Antibody substitutions against a DUF5615 domain protein

How does an antibody grip a surface where greasy and charged side chains lie close together, spread over helices and loops? It must cover the nonpolar groups while leaving the polar ones either a partner or access to water. That is the problem posed by this site on a DUF5615 domain-containing protein from the Terrabacteria group.

Target sequence: MTRDNHEFTALYIKLYFDEDVSRKIMVNLRNRGYNVLHACEAEMLEKEDHEQLEFAIGQGRTVVTHNRDDFKELHKQYLDSERGHYGIIIAKRRRDNEIVIAKLLDLLNKVTASEIKSQLRYL

The binder is an antibody Fv, made of heavy-chain (HC) and light-chain (LC) variable domains.

Starting design: VH: QVQLVQSGAEVKKPGASVKVSCKASGYTSFIYIINWMRQAPGQGLEWMGWIMNRSGITTYADKFQGRVTFTLDTSISTAYMELSRLRSDDTAVYYCARAILHQPLLFEYWGQGTLVTVSS VL: DVVMTQSPLSLPVTLGQPASISCRSSQSLLHSNGVTYLHWYLQKPGQSPQLLIYLVSKRASGVPDRFSGSGSGTDFTLKISRVEAEDVGVYYCMQGLQEPATFGQGTKLEIK

Folding the sequences together gives this model.
Amino acid sequence: MTRDNHEFTALYIKLYFDEDVSRKIMVNLRNRGYNVLHACEAEMLEKEDHEQLEFAIGQGRTVVTHNRDDFKELHKQYLDSERGHYGIIIAKRRRDNEIVIAKLLDLLNKVTASEIKSQLRYL
Amino acid sequence: QVQLVQSGAEVKKPGASVKVSCKASGYTSFIYIINWMRQAPGQGLEWMGWIMNRSGITTYADKFQGRVTFTLDTSISTAYMELSRLRSDDTAVYYCARAILHQPLLFEYWGQGTLVTVSS
Amino acid sequence: DVVMTQSPLSLPVTLGQPASISCRSSQSLLHSNGVTYLHWYLQKPGQSPQLLIYLVSKRASGVPDRFSGSGSGTDFTLKISRVEAEDVGVYYCMQGLQEPATFGQGTKLEIK
Repeated sequence: MTRDNHEFTALYIKLYFDEDVSRKIMVNLRNRGYNVLHACEAEMLEKEDHEQLEFAIGQGRTVVTHNRDDFKELHKQYLDSERGHYGIIIAKRRRDNEIVIAKLLDLLNKVTASEIKSQLRYL
Repeated sequence: QVQLVQSGAEVKKPGASVKVSCKASGYTSFIYIINWMRQAPGQGLEWMGWIMNRSGITTYADKFQGRVTFTLDTSISTAYMELSRLRSDDTAVYYCARAILHQPLLFEYWGQGTLVTVSS
Repeated sequence: DVVMTQSPLSLPVTLGQPASISCRSSQSLLHSNGVTYLHWYLQKPGQSPQLLIYLVSKRASGVPDRFSGSGSGTDFTLKISRVEAEDVGVYYCMQGLQEPATFGQGTKLEIK
């Protein structure tokens, strides 16, 4: 039985950027060959944080957000209800996108999809 | 810079086994997948499968299932390919290759190759 | 398995002239994520293969800009704008869409 490249992407983290993360960060990572999607591309720009997380779950994607308080609370709610997710990355808001990109690259190259599943990480 | 250094050439008789090593230098903390290919004399390239450094998960091409085993020794950053029940048509140069991060079937760094000759 | 077919299999070229190699796949290499998983490798005489072009058109590190790739779906082309002596070797296309990864037969480029 053959396995397509899709099963390999289940080994690697796939990102979903919510609306408050710069599209320039997403484009940079995509140009480097990483599997990334932004809320603007998914027509999710005006959706609530829980809807963003549910969309990411349906895609098997790790959320990247600057919104610490709301996503930290969602993470707790999901753990308490035994509902999993594919990871949440809270990135500190920074004027220089290159810092966020560097931290994301470091994480993506060292952490697998299974290792970040249902985890909360801070950058 | 990532470099892959393979073990030396081997001469084997039919029915024997061979174990080829592939030592990676460089980014040992990174996720990586080592693919194995072979190339019979004067022929093209044939994919044999891969192994992942974190989980040790392996995939073998159907043609080699049951005869090939991939292993890792992460303490020395070395992957191994063992092929058993050798026959003359297993004579080939065997290559290890490290995939580009997040692109498991895209081979950026190749070992120098290991000639395995199977003759009676 | 996805069959990869190259043409020509032998390509004699005069130094400084352009060269073109065709690769066709038995099925589309376009994934539902919008990415096309077609790669080119060069195996110089006595050497292991080296990555040349990936994802149809992206040059690997250190690859001169005289190399370019194009195509979509099932039909792909590698071009060399001006062939140099160091370009001698066998060129392979490969699909990385699904297992098993499969290679074309190879195109041997020679200087005539």

All structures and binding outcomes here are computed rather than measured. Numbering is sequential along each chain, and residues without an HC or LC prefix belong to the target. Each step is made on the best design so far and compared with it.

1. Is HC I33L + HC I57Y good or bad for predicted binding? Good, and both substitutions are carried forward. In CDR-H2, HC Ile57 only grazes target Leu11, whereas the larger HC Tyr57 rests against it. In CDR-H1, HC Leu33 gives up the contact that isoleucine makes with Tyr12. HC Leu101 gains a contact with Tyr12, while HC Ile31 loses its packing against Tyr12, Asn109 and Thr112. Covering a nonpolar leucine with an aromatic ring may outweigh these losses, but neither substitution is tested alone.

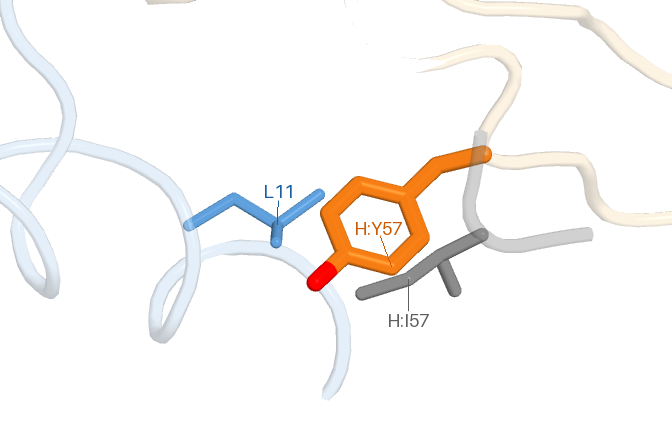
HC I57Y beside target Leu11, with the old side chain in gray, the new one in orange and the target in blue. These views use one predicted model apiece and draw its polar contacts as dashes; the discussion ignores those that don't recur across predictions.

2. Briefly, what does HC S55D do to modelled binding? It improves it, and the aspartate is kept. Neither serine nor aspartate at this CDR-H2 position holds a lasting contact with the target, so the contacts do not explain the gain.

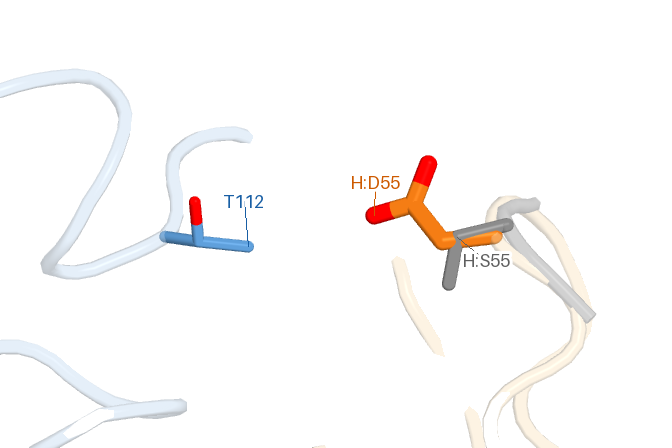
HC S55D, shown with target Thr112.

3. Is LC E99V predicted to be deleterious to binding? No, it is about neutral, and the best design so far stands. In CDR-L3, LC Glu99 makes a backbone hydrogen bond to Thr2. Valine instead lies against Arg3 and Phe8, and HC Trp50 also reaches Phe8. A polar contact seems to be traded for packing of similar worth.

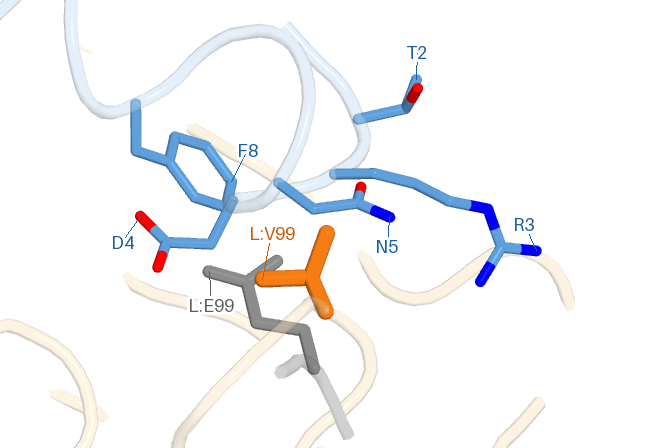
LC E99V with target Thr2, Arg3, Asp4, Asn5 and Phe8.

4. Which is expected to bind more tightly, the HC F30D + LC K58N variant or the best design so far? The best design so far. HC Phe30 in CDR-H1 spreads across Asp106, Asn109 and Lys110 on a target helix. Aspartate keeps only the Lys110 packing and brings a negative charge close to Asp106, where repulsion is likely. In CDR-L2, the shorter LC Asn58 loses most of lysine's contact with Asn31. Elsewhere LC Leu55 meets Arg32, but HC Ser29 loses its hydrogen bond to Lys110 and HC Trp50 leaves Leu11. Either substitution could contribute to the decline.

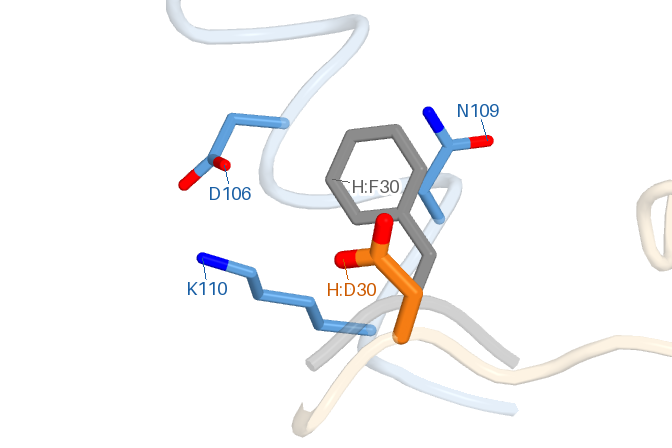
HC F30D with target Asp106, Asn109 and Lys110.

5. Is LC K58D good or bad for computed binding? Bad, so the lysine stays. Like asparagine, aspartate scarcely reaches Asn31. HC Ser29 again loses its bond to Lys110, and HC Phe30 parts from Asp106. Both short replacements remove lysine's reach and its positive charge, so either property may matter. This result also cautions against blaming step 4 on HC F30D alone.

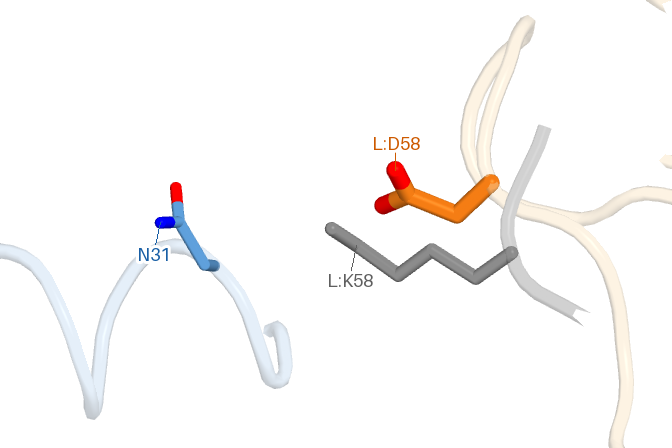
LC K58D, shown with target Asn31.

6. In short, how does HC S29R + HC R54Y affect predicted binding? It impairs it severely, and the pair is dropped. Beforehand, HC Ser29 in CDR-H1 hydrogen-bonds to Lys110, while HC Arg54 in CDR-H2 bonds to the Lys110 backbone and forms a salt bridge with Glu115. The variant cannot be placed reliably on the target, so its contacts are unknown. Tyrosine cannot supply the salt bridge, and an arginine near Lys110 might be repelled, but this step does not separate the two explanations.

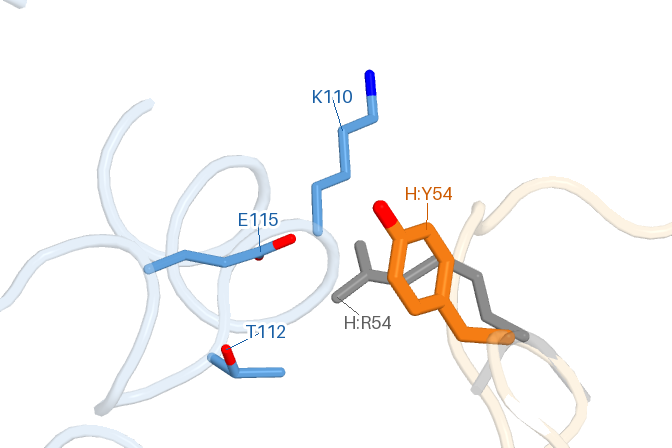
HC R54Y with target Lys110, Thr112 and Glu115, the variant overlaid on the earlier design's pose.

7. Is LC E99Y deleterious to modelled binding? No, it is roughly neutral, and it is not adopted. Tyrosine leans against Thr2 and Arg3 in place of glutamate's backbone hydrogen bond to Thr2. With acidic, branched and aromatic side chains all faring alike, this CDR-L3 position appears tolerant in the present design.

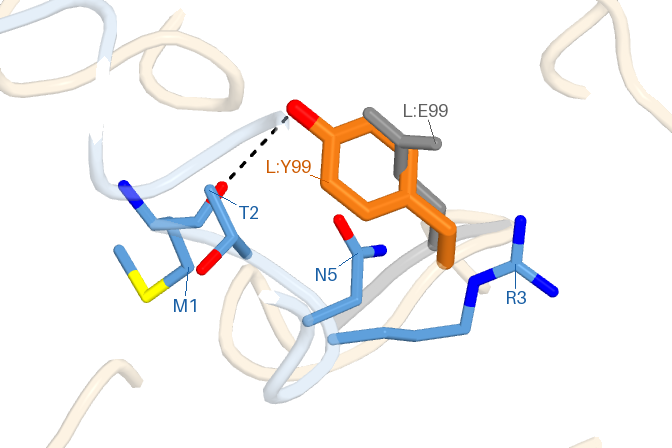
LC E99Y with target Met1, Thr2, Arg3 and Asn5.

8. Compare HC L101V + LC G96N with the best design so far: which has the stronger predicted binding? The best design so far, by a wide margin. HC Leu101 in CDR-H3 touches both Leu11 and Tyr12, while the shorter valine reaches only Tyr12. In CDR-L3, LC Asn96 makes a backbone hydrogen bond to Arg3 where glycine has no stable contact. The antibody also shifts on the target: HC Ile31 gains Asn109 and Thr112, and HC Met52 gains Leu11, but HC Ser29 loses its bond to Lys110 and HC Phe30 leaves Asp106. Reduced nonpolar cover or the loss of glycine's flexibility could be responsible. New contacts do not guarantee a better fit.

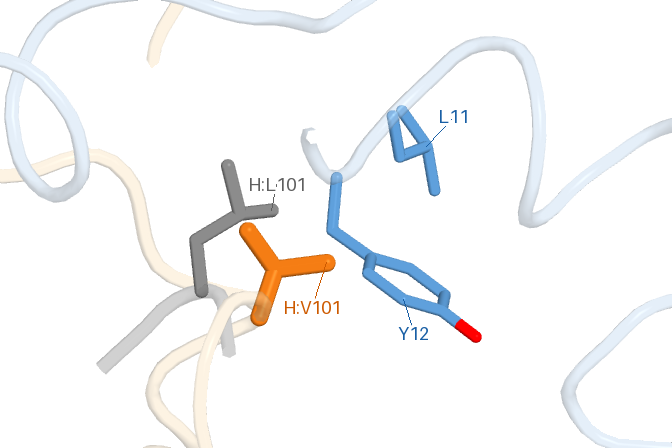
HC L101V with target Leu11 and Tyr12.

9. Is HC S29G good or bad for binding in the model? Bad, and serine is retained. Glycine has no hydroxyl, and the hydrogen bond to Lys110 dwindles to a glancing touch. HC Ile31 gains packing against Asn109, apparently too little to compensate. The lost bond, or a more flexible CDR-H1, plausibly accounts for the cost.

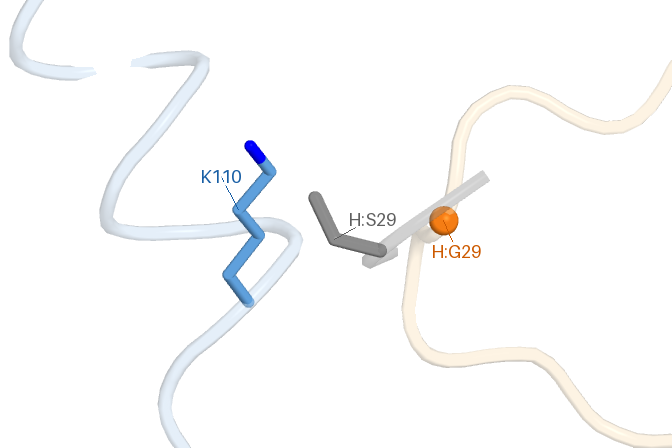
HC S29G, shown with target Lys110.

10. Briefly, what is the expected effect of HC L105H on binding? Essentially none, so the best design so far is unchanged. HC Leu105 in CDR-H3 has no persistent target contact in this design. Histidine reaches Met1, while HC Phe30 loses touch with Asp106. The changes may cancel, or a contact with the tip of the target chain may simply be worth little.

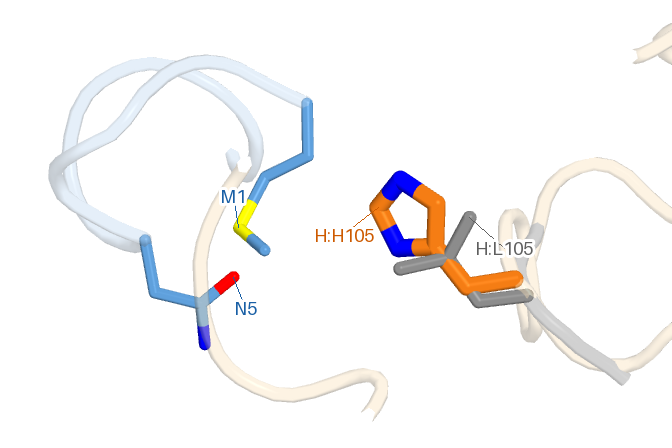
HC L105H with target Met1 and Asn5.

11. Is HC I100R + LC E99V deleterious to predicted binding? No, it is advantageous, and both substitutions are kept. LC Val99 exchanges the backbone bond to Thr2 for packing against Glu7 and Phe8. In CDR-H3, HC Ile100 only brushes Tyr34 and Asn109, and arginine there settles on no target residue. HC Trp50 moves from Leu11 to Phe8, HC Met52 meets Thr112, and HC Phe30 leaves Asp106. Because LC E99V alone is neutral in step 3, the gain probably needs the arginine, by itself or together with valine, although no direct contact shows why.

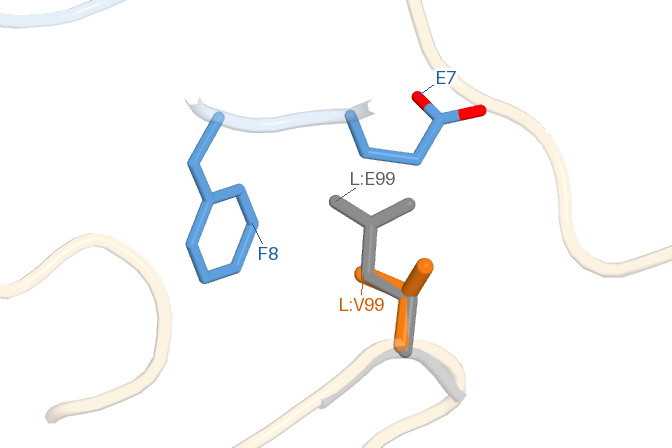
LC E99V with target Glu7 and Phe8, the old binder overlaid on the new pose.

12. Which is computed to bind more tightly, the HC R54D variant or the best design so far? The best design so far, and the gap is large. HC Arg54 bonds to the Lys110 backbone and pairs with Glu115, whereas the aspartate variant yields no trustworthy binding arrangement. Aspartate's short side chain cannot donate that hydrogen bond and would face Glu115 with a like charge. This single substitution isolates the importance of the arginine, and suggests that its loss could also explain step 6.

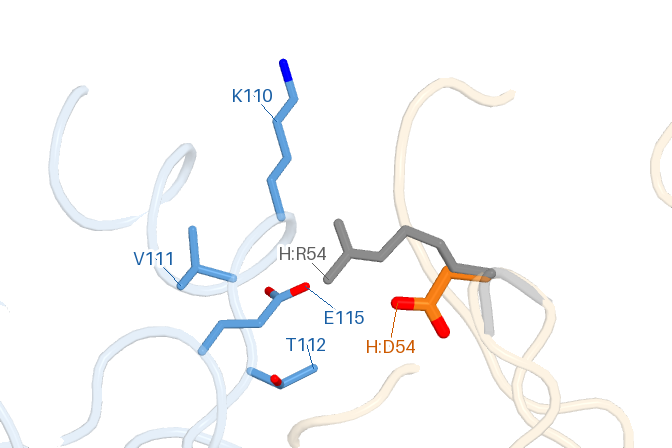
HC R54D with target Lys110, Val111, Thr112 and Glu115, the variant overlaid on the earlier design's pose.

13. Is HC L105D good or bad for modelled binding? Good, and it joins the best design so far. HC Leu105 by now lies against Phe8, and aspartate keeps that contact. The differences arise elsewhere: LC His31 gains hydrogen bonds to Glu7 and Thr9, and HC Trp50 returns from Phe8 to Leu11. Meanwhile HC Tyr57 leaves Leu11, and HC Gln103 loses its bond to the Gly33 backbone. A carboxylate is no obvious partner for a phenyl ring, so the benefit is probably indirect, perhaps through better seating of the light chain.

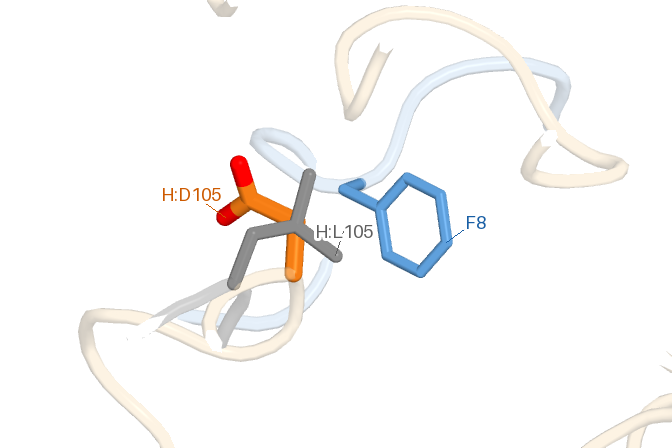
HC L105D, shown with target Phe8.

14. In short, what does HC D105K + LC H31F do to predicted binding? It impairs it greatly, and neither substitution is kept. HC Lys105 reverses the charge and loses the Phe8 contact. In CDR-L1, LC Phe31 lacks histidine's ring nitrogens, so the bonds to Glu7 and Thr9 give way to faint contacts with Asn5, Phe8 and Asn35. LC Tyr37 leaves Thr9, and the backbone bonds from LC Leu97 to Phe8 and from LC Val99 to His6 disappear, though HC Gln103 regains Gly33. The light chain's hold seems to unravel, and either substitution could be the trigger.

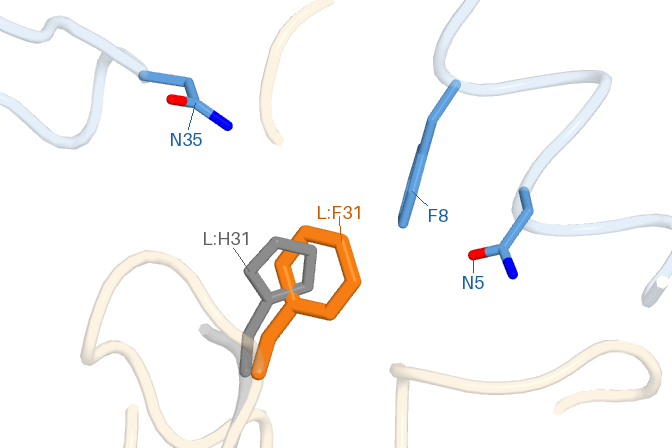
LC H31F with target Asn5, Phe8 and Asn35, the old binder overlaid on the new pose.

15. Is HC S29D + HC F30Y expected to be deleterious to binding? No, it is about neutral, and the pair is not carried forward. HC Ser29 only skims Lys110 at this stage, and aspartate adds packing and a salt bridge there. HC Tyr30 covers Asn109 and Lys110 just as phenylalanine does. The salt bridge may do little more than repay the cost of drawing charges away from water, or the two substitutions may offset each other.

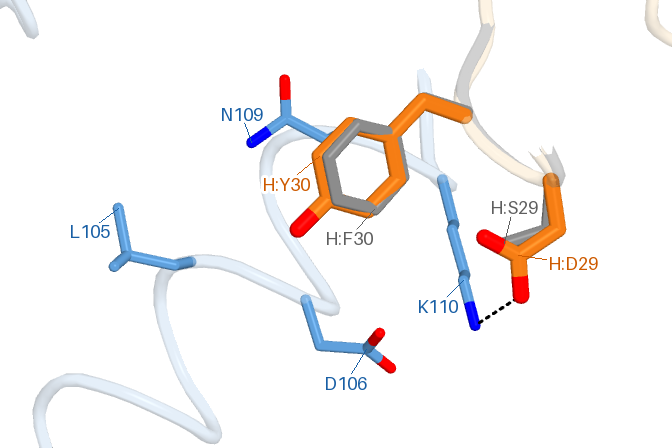
HC S29D + HC F30Y with target Leu105, Asp106, Asn109 and Lys110.

16. Compare HC L33M + LC H31Y with the best design so far: which is predicted to bind more tightly? The best design so far does. HC Met33 loses leucine's slight contact with Leu11. LC Tyr31 rests against Thr9 and hydrogen-bonds to it, but lacks histidine's bond to Glu7, while HC Trp50 gains Phe8. The missing Glu7 bond is a plausible cost and fits step 14, although a contribution from methionine cannot be excluded.

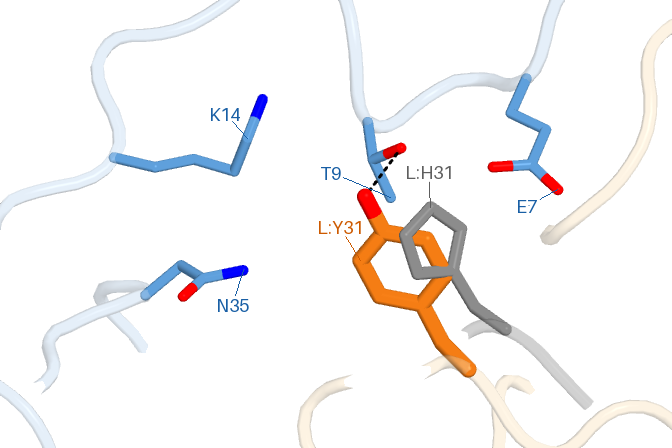
LC H31Y with target Glu7, Thr9, Lys14 and Asn35.

The best design overall comes from step 13 and carries HC I33L + HC S55D + HC I57Y + HC I100R + HC L105D + LC E99V. Its predicted binding is far better than that of the starting design, and its interface is modelled with confidence.

Final design: VH: QVQLVQSGAEVKKPGASVKVSCKASGYTSFIYLINWMRQAPGQGLEWMGWIMNRDGYTTYADKFQGRVTFTLDTSISTAYMELSRLRSDDTAVYYCARARLHQPDLFEYWGQGTLVTVSS VL: DVVMTQSPLSLPVTLGQPASISCRSSQSLLHSNGVTYLHWYLQKPGQSPQLLIYLVSKRASGVPDRFSGSGSGTDFTLKISRVEAEDVGVYYCMQGLQVPATFGQGTKLEIK

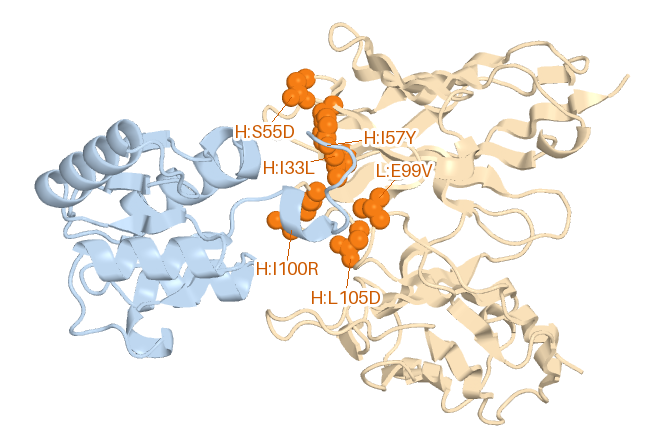
The whole final complex, with the target in pale blue, the binder in pale orange and the side chains that differ from the start as orange spheres.

What, then, does this target want from a binder? Around Asn109 to Glu115, the predictions strongly favor HC Arg54, a long, positive hydrogen-bond donor that links the Lys110 backbone and Glu115. Nearby, HC Ile31 pairs its backbone with Asn109, and an aromatic ring at HC position 30 covers Asn109 and Lys110. The nonpolar patch of Phe8, Leu11 and Tyr12 is met by HC Trp50, HC Leu101 and HC Pro104, while HC His102 contacts Tyr12, Ile13, Tyr34 and Leu108. Of these four binder residues only the leucine is varied, so the case for the others rests on the modelled structure.

Along His6 to Thr9, the predictions favor a hydrogen-bonding histidine at LC position 31 and backbone pairing through LC Leu97 and LC Val99. They also favor aspartate at HC positions 55 and 105, and HC Arg100 in combination with LC Val99, for reasons that direct contacts leave unclear. HC Asp55 even sits near the like charge of Glu115.

Above all, the predictions argue against losing HC Arg54, and they also disfavor glycine at HC position 29 and aspartate at LC position 58. On the less certain evidence of paired substitutions, they advise against an acid at HC position 30, a smaller side chain at HC position 101, asparagine in place of LC Gly96, and phenylalanine or tyrosine in place of LC His31.